Researcher: One lysine on our target, methionine–tRNA ligase, sits among acidic side chains and a phenylalanine from the nanobody binder.

The target is: MENNSAAAPSTTTEPTEVSAASSPVEEKTTITFDDFVKVELVVGQILEAEAVAGSEKLLKLRVDLGAERGERQILAGIAKHYPADEVIGRKIVVVANLKPRKMMGMLSEGMLLAASNSAGGLELINPGTTPAPGTRVS

The starting nanobody is: EVQLVESGGGLVQPGGSLTLSCAASGFTFPIEFMAWYRQAPGKKRELVAFINDDGITDYMDSVKGRFTISRDNAKNSVYLQMNSLRAEDTAVYYCAAADEDEVEFSWGQGTLVTVSS

The two are predicted to dock like this:
Amino acid sequence: MENNSAAAPSTTTEPTEVSAASSPVEEKTTITFDDFVKVELVVGQILEAEAVAGSEKLLKLRVDLGAERGERQILAGIAKHYPADEVIGRKIVVVANLKPRKMMGMLSEGMLLAASNSAGGLELINPGTTPAPGTRVS
Amino acid sequence: EVQLVESGGGLVQPGGSLTLSCAASGFTFPIEFMAWYRQAPGKKRELVAFINDDGITDYMDSVKGRFTISRDNAKNSVYLQMNSLRAEDTAVYYCAAADEDEVEFSWGQGTLVTVSS
Repeated sequence: MENNSAAAPSTTTEPTEVSAASSPVEEKTTITFDDFVKVELVVGQILEAEAVAGSEKLLKLRVDLGAERGERQILAGIAKHYPADEVIGRKIVVVANLKPRKMMGMLSEGMLLAASNSAGGLELINPGTTPAPGTRVS
Repeated sequence: EVQLVESGGGLVQPGGSLTLSCAASGFTFPIEFMAWYRQAPGKKRELVAFINDDGITDYMDSVKGRFTISRDNAKNSVYLQMNSLRAEDTAVYYCAAADEDEVEFSWGQGTLVTVSS
């Protein structure tokens, strides 16, 4: 796992127990701005969505990422919080420069961002209505 | 150097068939995904079909039942059998492949399929 020192804004163990007041959190190192700019965040718009056979958690999405990146398939673990028909048309924020990933054997080309809360809720990150698909997020 | 070489594109009448082929070379690790994408004039590039290293396949809705993707791991090749072709299938078709070592998709140069009477 990781461990390090500095101001990591998040979120994991000491070997024996948490020495702080709250549960142990995974320590994260401070990153540089150069590290952050390696991540390509863009606005996407969900064109199609359907459940994935054999999974209660995954939706298979067809997402418009603009003229340069095209339309991509993205699998997202949001099915327990969002019915497939509810997400069609939504604008989302996508990490567009992840390598193609296998999820339940299926191709996924990117990762959408969602916020989770301590009560088990999950909400898609909304870039607003004005930005077009493919718009860079920073 | 990684290379993907497509072949099999051409002019075909509506209702006709074509088989696209793509030979991959130069990958260091076993190829995890092979896929066909297409881009029609004025349209965004879209995923048509993929096949993973376990033989699991999927297709975009508009081609299900008409197109079949397959691969030959001994030849590092992927094929797209296209039947019952329609005018809207006219596009440049691109072969794409990614190996297990987290390399981004490598792309071929594309092969043109024109469906016209």

Numbering runs sequentially along each chain, with no antibody scheme. What surrounds that lysine?

Modeller: That is target Lys102, in a stretch from Lys99 to Glu109 that faces the binder's CDR loops. Every structure and outcome here comes from computation, and none from measurement. Each mutant is compared with the baseline, the best design so far.

Researcher: What does Ile56Leu do in the binder's CDR2?

Modeller: It is predicted to destabilize the complex severely. Ile56 rests against target Gly105, and with leucine the binder has no reliable placement. Branching may matter, but that contact hardly explains so large a loss.

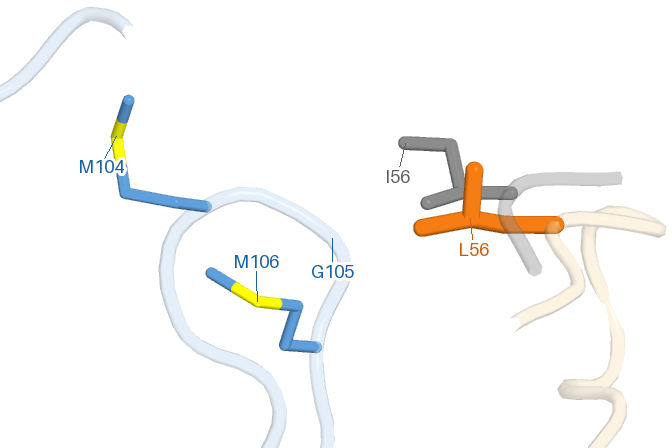
Ile56Leu near target Met104, Gly105 and Met106, with the old side chain gray, the new one orange and target residues blue. The close-ups each come from a single predicted structure, whose polar contacts are dashed; the discussion ignores those that don't recur across predictions.

Researcher: And Asp58Gln, also in CDR2?

Modeller: The modelled interaction gets much weaker. Asp58 forms a salt bridge with target Lys60 and touches Met106. The mutant's position is uncertain, but neutral glutamine cannot supply that charge pairing, a likely cause.

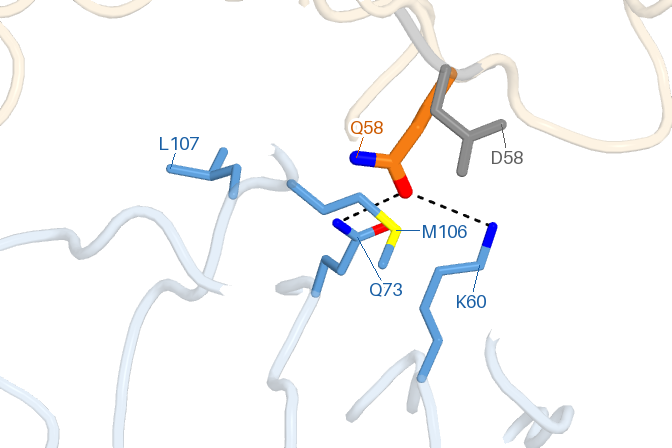
Asp58Gln with target Lys60, Gln73, Met106 and Leu107.

Researcher: What about Phe105Val in CDR3?

Modeller: It is predicted to bind far more weakly. The ring lies against target Pro100, Leu107 and Glu109. Valine is probably too short to span them, and no dependable complex emerges.

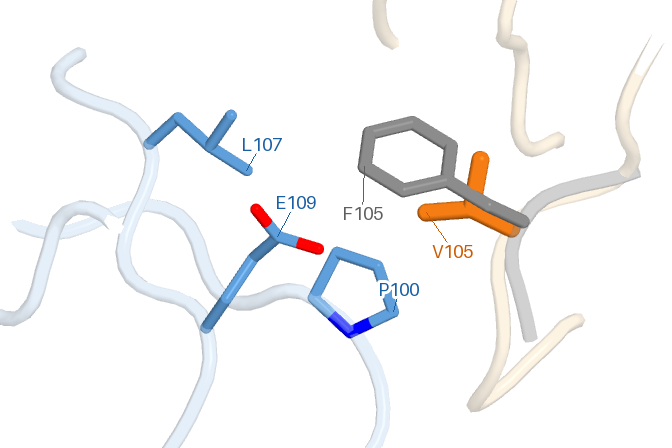
Phe105Val laid onto the baseline pose, with target Pro100, Leu107 and Glu109.

Researcher: How does Phe50Ile fare in CDR2?

Modeller: Predicted binding is much weaker. Phe50 covers the target's hydrophobic Met106 and Leu107. Isoleucine is hydrophobic too, yet this mutant cannot be placed reliably, so the cause is unclear.

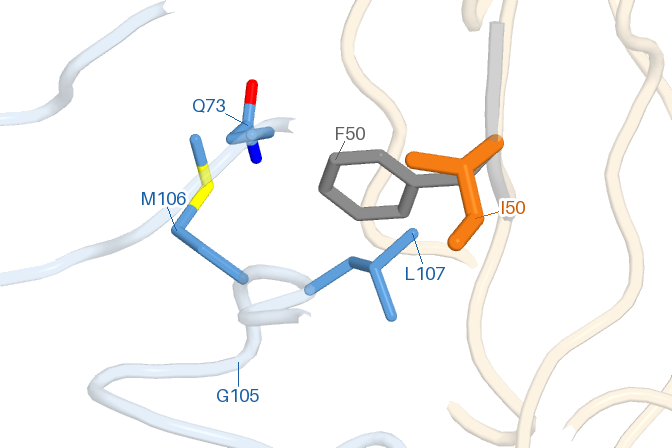
Phe50Ile overlaid on the baseline pose, beside target Gln73, Met106 and Leu107.

Researcher: And Phe33Leu in CDR1?

Modeller: The swap is predicted to destabilize the complex greatly. Phe33 nestles among target Arg101, Lys102, Met106 and Leu107, whose side chains all offer nonpolar carbons. Leucine gives no trustworthy arrangement, perhaps because it lacks the ring's broad face.

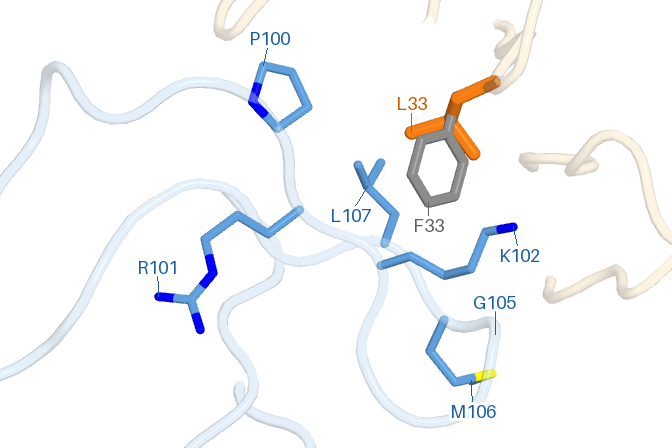
Phe33Leu on the baseline pose, with target Arg101, Lys102, Met106 and Leu107.

Researcher: What happens with Glu100Gln in CDR3?

Modeller: The modelled interaction weakens sharply. Glu100 only grazes target Lys99, yet the mutant's placement becomes uncertain. Lost charge attraction may contribute, though the contact explains little.

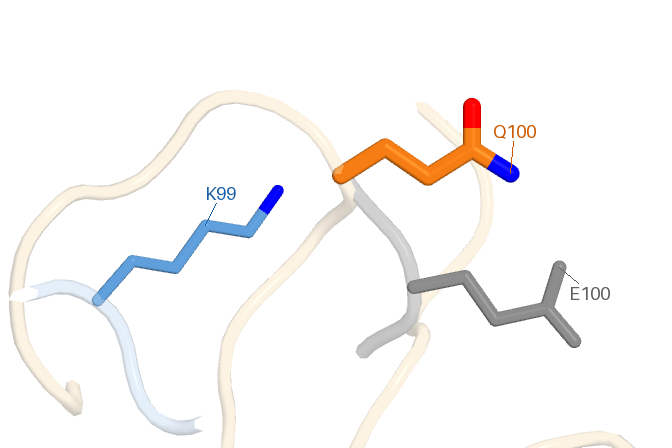
Glu100Gln beside target Lys99.

Researcher: Back in CDR1, what about Phe33Glu?

Modeller: Far weaker binding is predicted. Glutamate could in principle pair with target Arg101 or Lys102, but no convincing complex forms. It probably cannot replace the ring against Met106 and Leu107.

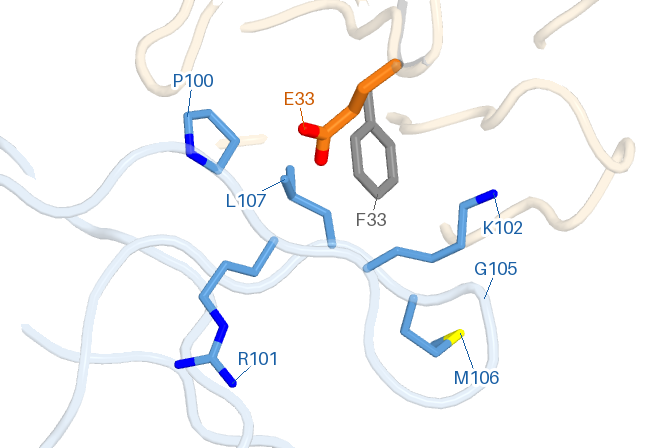
Phe33Glu laid onto the baseline pose, among target Arg101, Lys102, Met106 and Leu107.

Researcher: What does Glu104Arg do in CDR3?

Modeller: Predicted binding is essentially unchanged. Glutamate skims target Pro100, whereas arginine makes a salt bridge with target Glu40. Binder Asn52 also meets target Lys102, and some like-charge pairings disappear. These apparent gains bring no clear benefit, so the starting design remains the baseline.

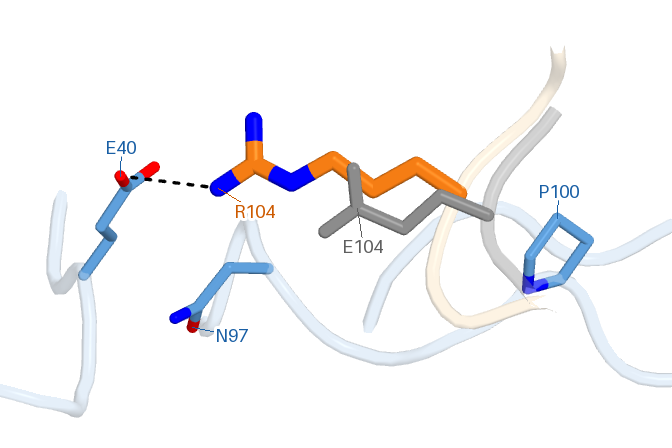
Glu104Arg with target Glu40, Asn97 and Pro100.

Researcher: And Ala98Asn, in the same loop?

Modeller: It is predicted to stabilize the complex. Alanine scarcely reaches target Pro100, while the longer asparagine settles against it, plausibly filling a gap. Ala98Asn joins the baseline.

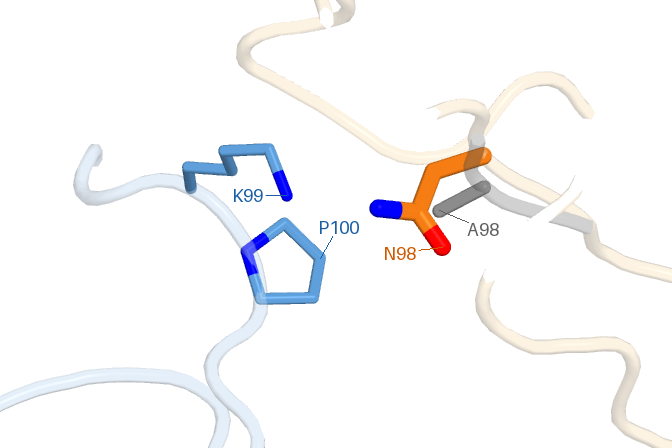
Ala98Asn beside target Lys99 and Pro100.

Researcher: How about Phe105Ile in CDR3?

Modeller: The modelled interaction gets far weaker. As with valine, the binder's placement is unreliable. Neither branched side chain seems able to replace the ring across target Pro100, Leu107 and Glu109.

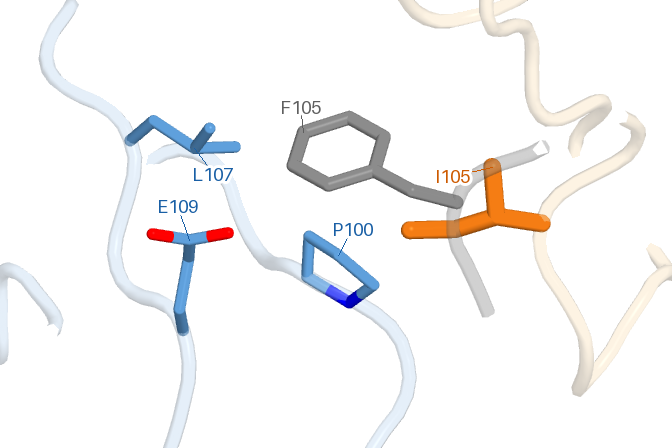
Phe105Ile with target Pro100, Leu107 and Glu109.

Researcher: And Asp101Trp in CDR3?

Modeller: A large destabilization is predicted. Asp101 has only glancing contact with target Lys99, and the mutant has no dependable fit. Lost charge or an altered loop shape could be responsible, but the contacts don't settle it.

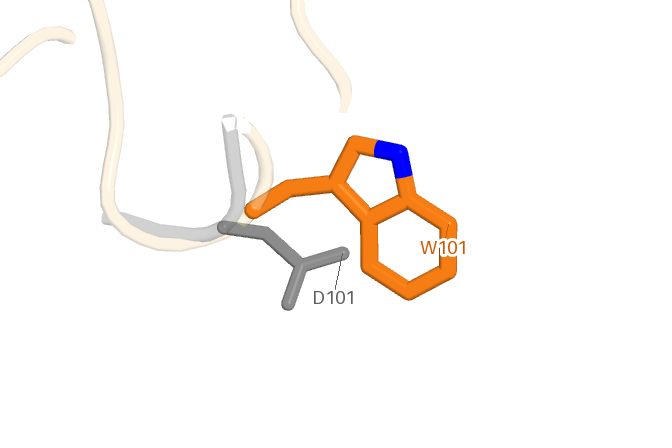
Asp101Trp on the baseline pose, with no target residue close enough to draw.

Researcher: What does Phe50Val do in CDR2?

Modeller: This mutant is predicted to bind more tightly, and it becomes the baseline. Valine keeps contact with target Leu107 but gives up Met106, while binder Asp58 trades its own Met106 contact for a hydrogen bond to target Gln73. Binder Leu47 loses target Leu107, and binder Val103 loses a backbone hydrogen bond with target Lys99.

A smaller residue may let the interface resettle. That doesn't explain why the similar isoleucine fares so differently, although that mutant also lacks Ala98Asn.

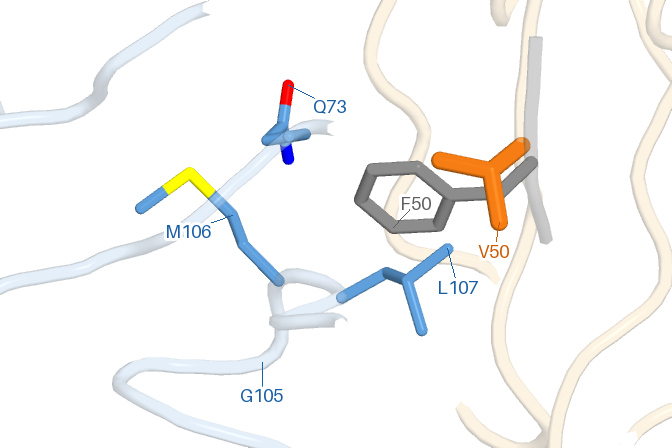
Phe50Val with target Gln73, Gly105, Met106 and Leu107.

Researcher: What about nearby Asp58Gly?

Modeller: It is predicted to destabilize the complex heavily. Glycine removes the side chain that now engages both target Lys60 and Gln73, leaving the binding geometry uncertain. Together with the glutamine result, this suggests the negative charge matters.

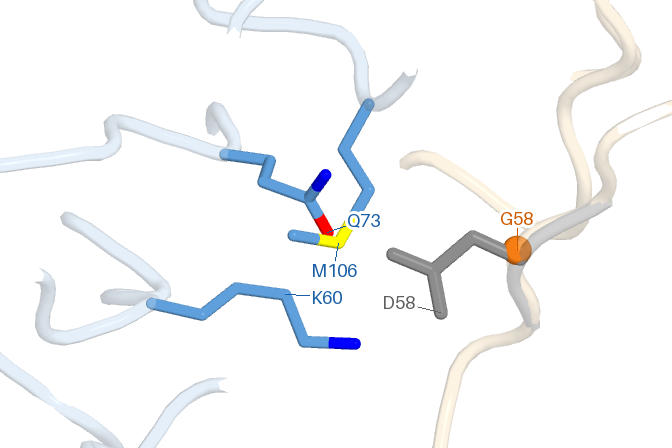
Asp58Gly overlaid on the baseline pose, with target Lys60, Gln73 and Met106.

Researcher: How does Phe33Met fare in CDR1?

Modeller: Much weaker binding is expected. The ring still contacts target Arg101, Lys102, Met106 and Leu107 in the baseline, and flexible methionine yields no reliable placement. Hydrophobicity alone appears insufficient.

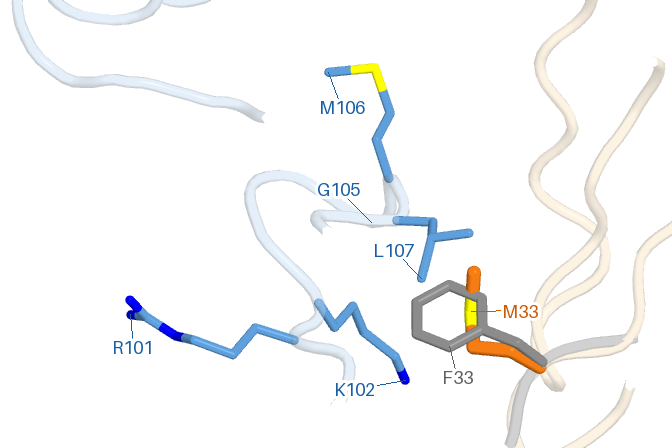
Phe33Met on the baseline pose, near target Arg101, Lys102, Met106 and Leu107.

Researcher: And Phe33Glu on this baseline?

Modeller: Again the modelled interaction gets far weaker, with no credible arrangement. The swaps at binder positions 98 and 50 apparently do not relieve the need for that ring.

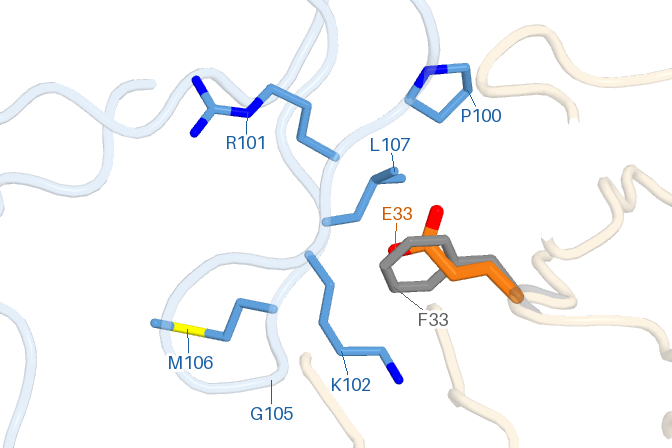
Phe33Glu laid onto the current baseline pose, with target Arg101, Lys102, Met106 and Leu107.

Researcher: What happens with Val103Trp in CDR3?

Modeller: It is predicted to bind much more weakly. Valine lightly brushes target Leu98, Lys99 and Pro100, while tryptophan presses against Lys99 and Arg101. However, binder Asn52, Ile56 and Phe105 lose their packing against target Lys102, Gly105 and Pro100, respectively. The added bulk may push the rest of the interface out of place.

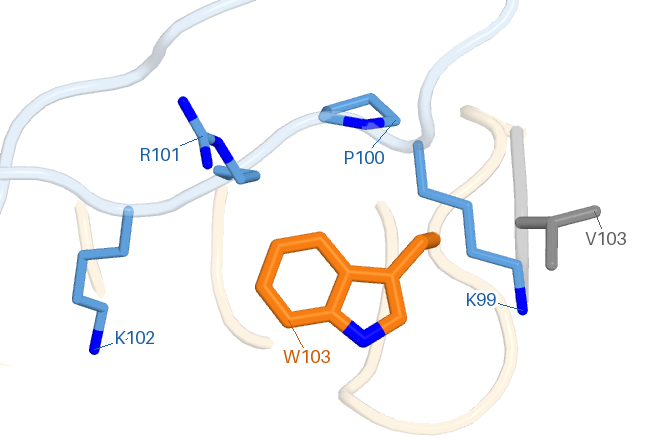
Val103Trp with target Lys99, Pro100, Arg101 and Lys102.

Researcher: And Glu32Trp in CDR1?

Modeller: The complex is predicted to be far less stable. In this baseline Glu32 lies against target Lys102, and with tryptophan the binder cannot be positioned with confidence. A bulky neutral ring probably suits this basic patch less than an acid does.

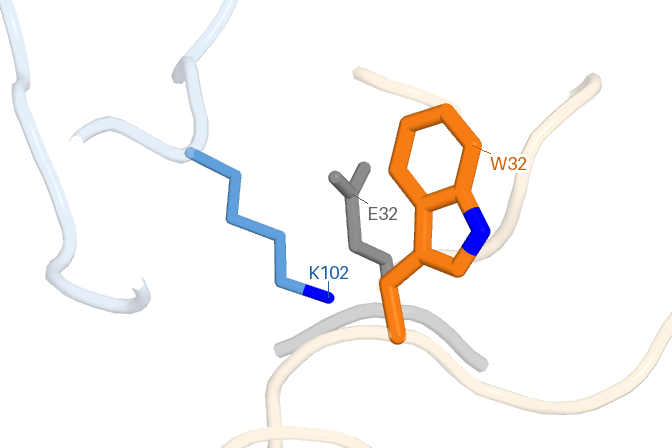
Glu32Trp beside target Lys102.

Researcher: What does Glu102Thr do in CDR3?

Modeller: The modelled interaction gets stronger, and the swap is kept. Both side chains merely graze target Lys99, so the effect looks indirect. Binder Glu32 regains a salt bridge with Lys99 that the starting design also has. This may outweigh binder Ile56 losing target Gly105, and binder Glu100 losing a backbone hydrogen bond to Lys99.

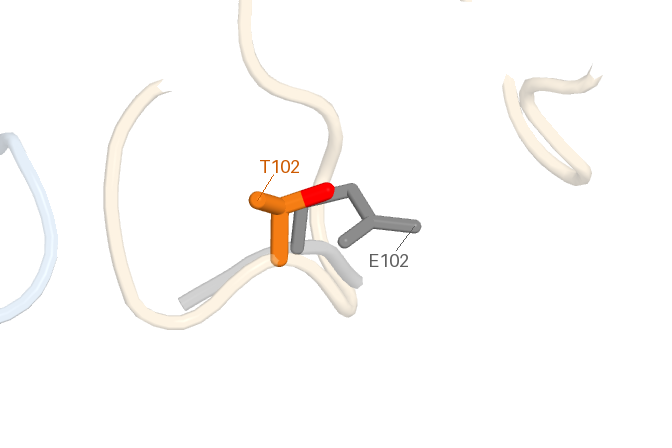
Glu102Thr, with no target residue near enough to be shown.

Researcher: Which design ranks highest overall?

Modeller: Ala98Asn+Phe50Val+Glu102Thr, which has a confidently modelled interface and is predicted to bind far more tightly than the start.

Its sequence is: EVQLVESGGGLVQPGGSLTLSCAASGFTFPIEFMAWYRQAPGKKRELVAVINDDGITDYMDSVKGRFTISRDNAKNSVYLQMNSLRAEDTAVYYCAANDEDTVEFSWGQGTLVTVSS

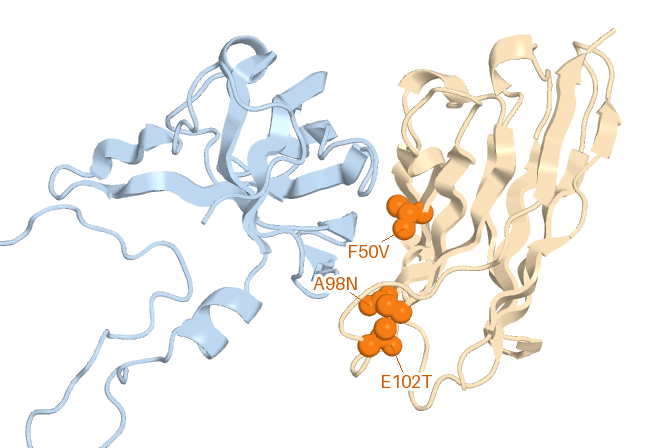
The whole final complex, with the target pale blue, the binder pale orange and side chains that differ from the start as orange spheres.

Researcher: So what does this target want from a binder?

Modeller: The predictions favor aromatic rings at binder positions 33 and 105, covering the target surface around Leu107. They also favor acids facing the target's lysines: Asp58 at Lys60 and Glu32 at Lys99. Binder Asp53 and Asp54 pair with target Lys102, and framework Tyr37, Lys44 and Arg45 add polar contacts, though no mutant tests these.

Around that core, the predictions prefer modest side chains on the binder: Asn98 against target Pro100, Val50 against target Leu107, and Thr102 at the edge. They disfavor replacing either key ring with a nonaromatic residue, neutralizing Asp58 or Glu100, and placing tryptophan at 32, 101 or 103. Even similar side chains are not interchangeable here, since leucine at 56 and isoleucine at 50 both bring large predicted losses.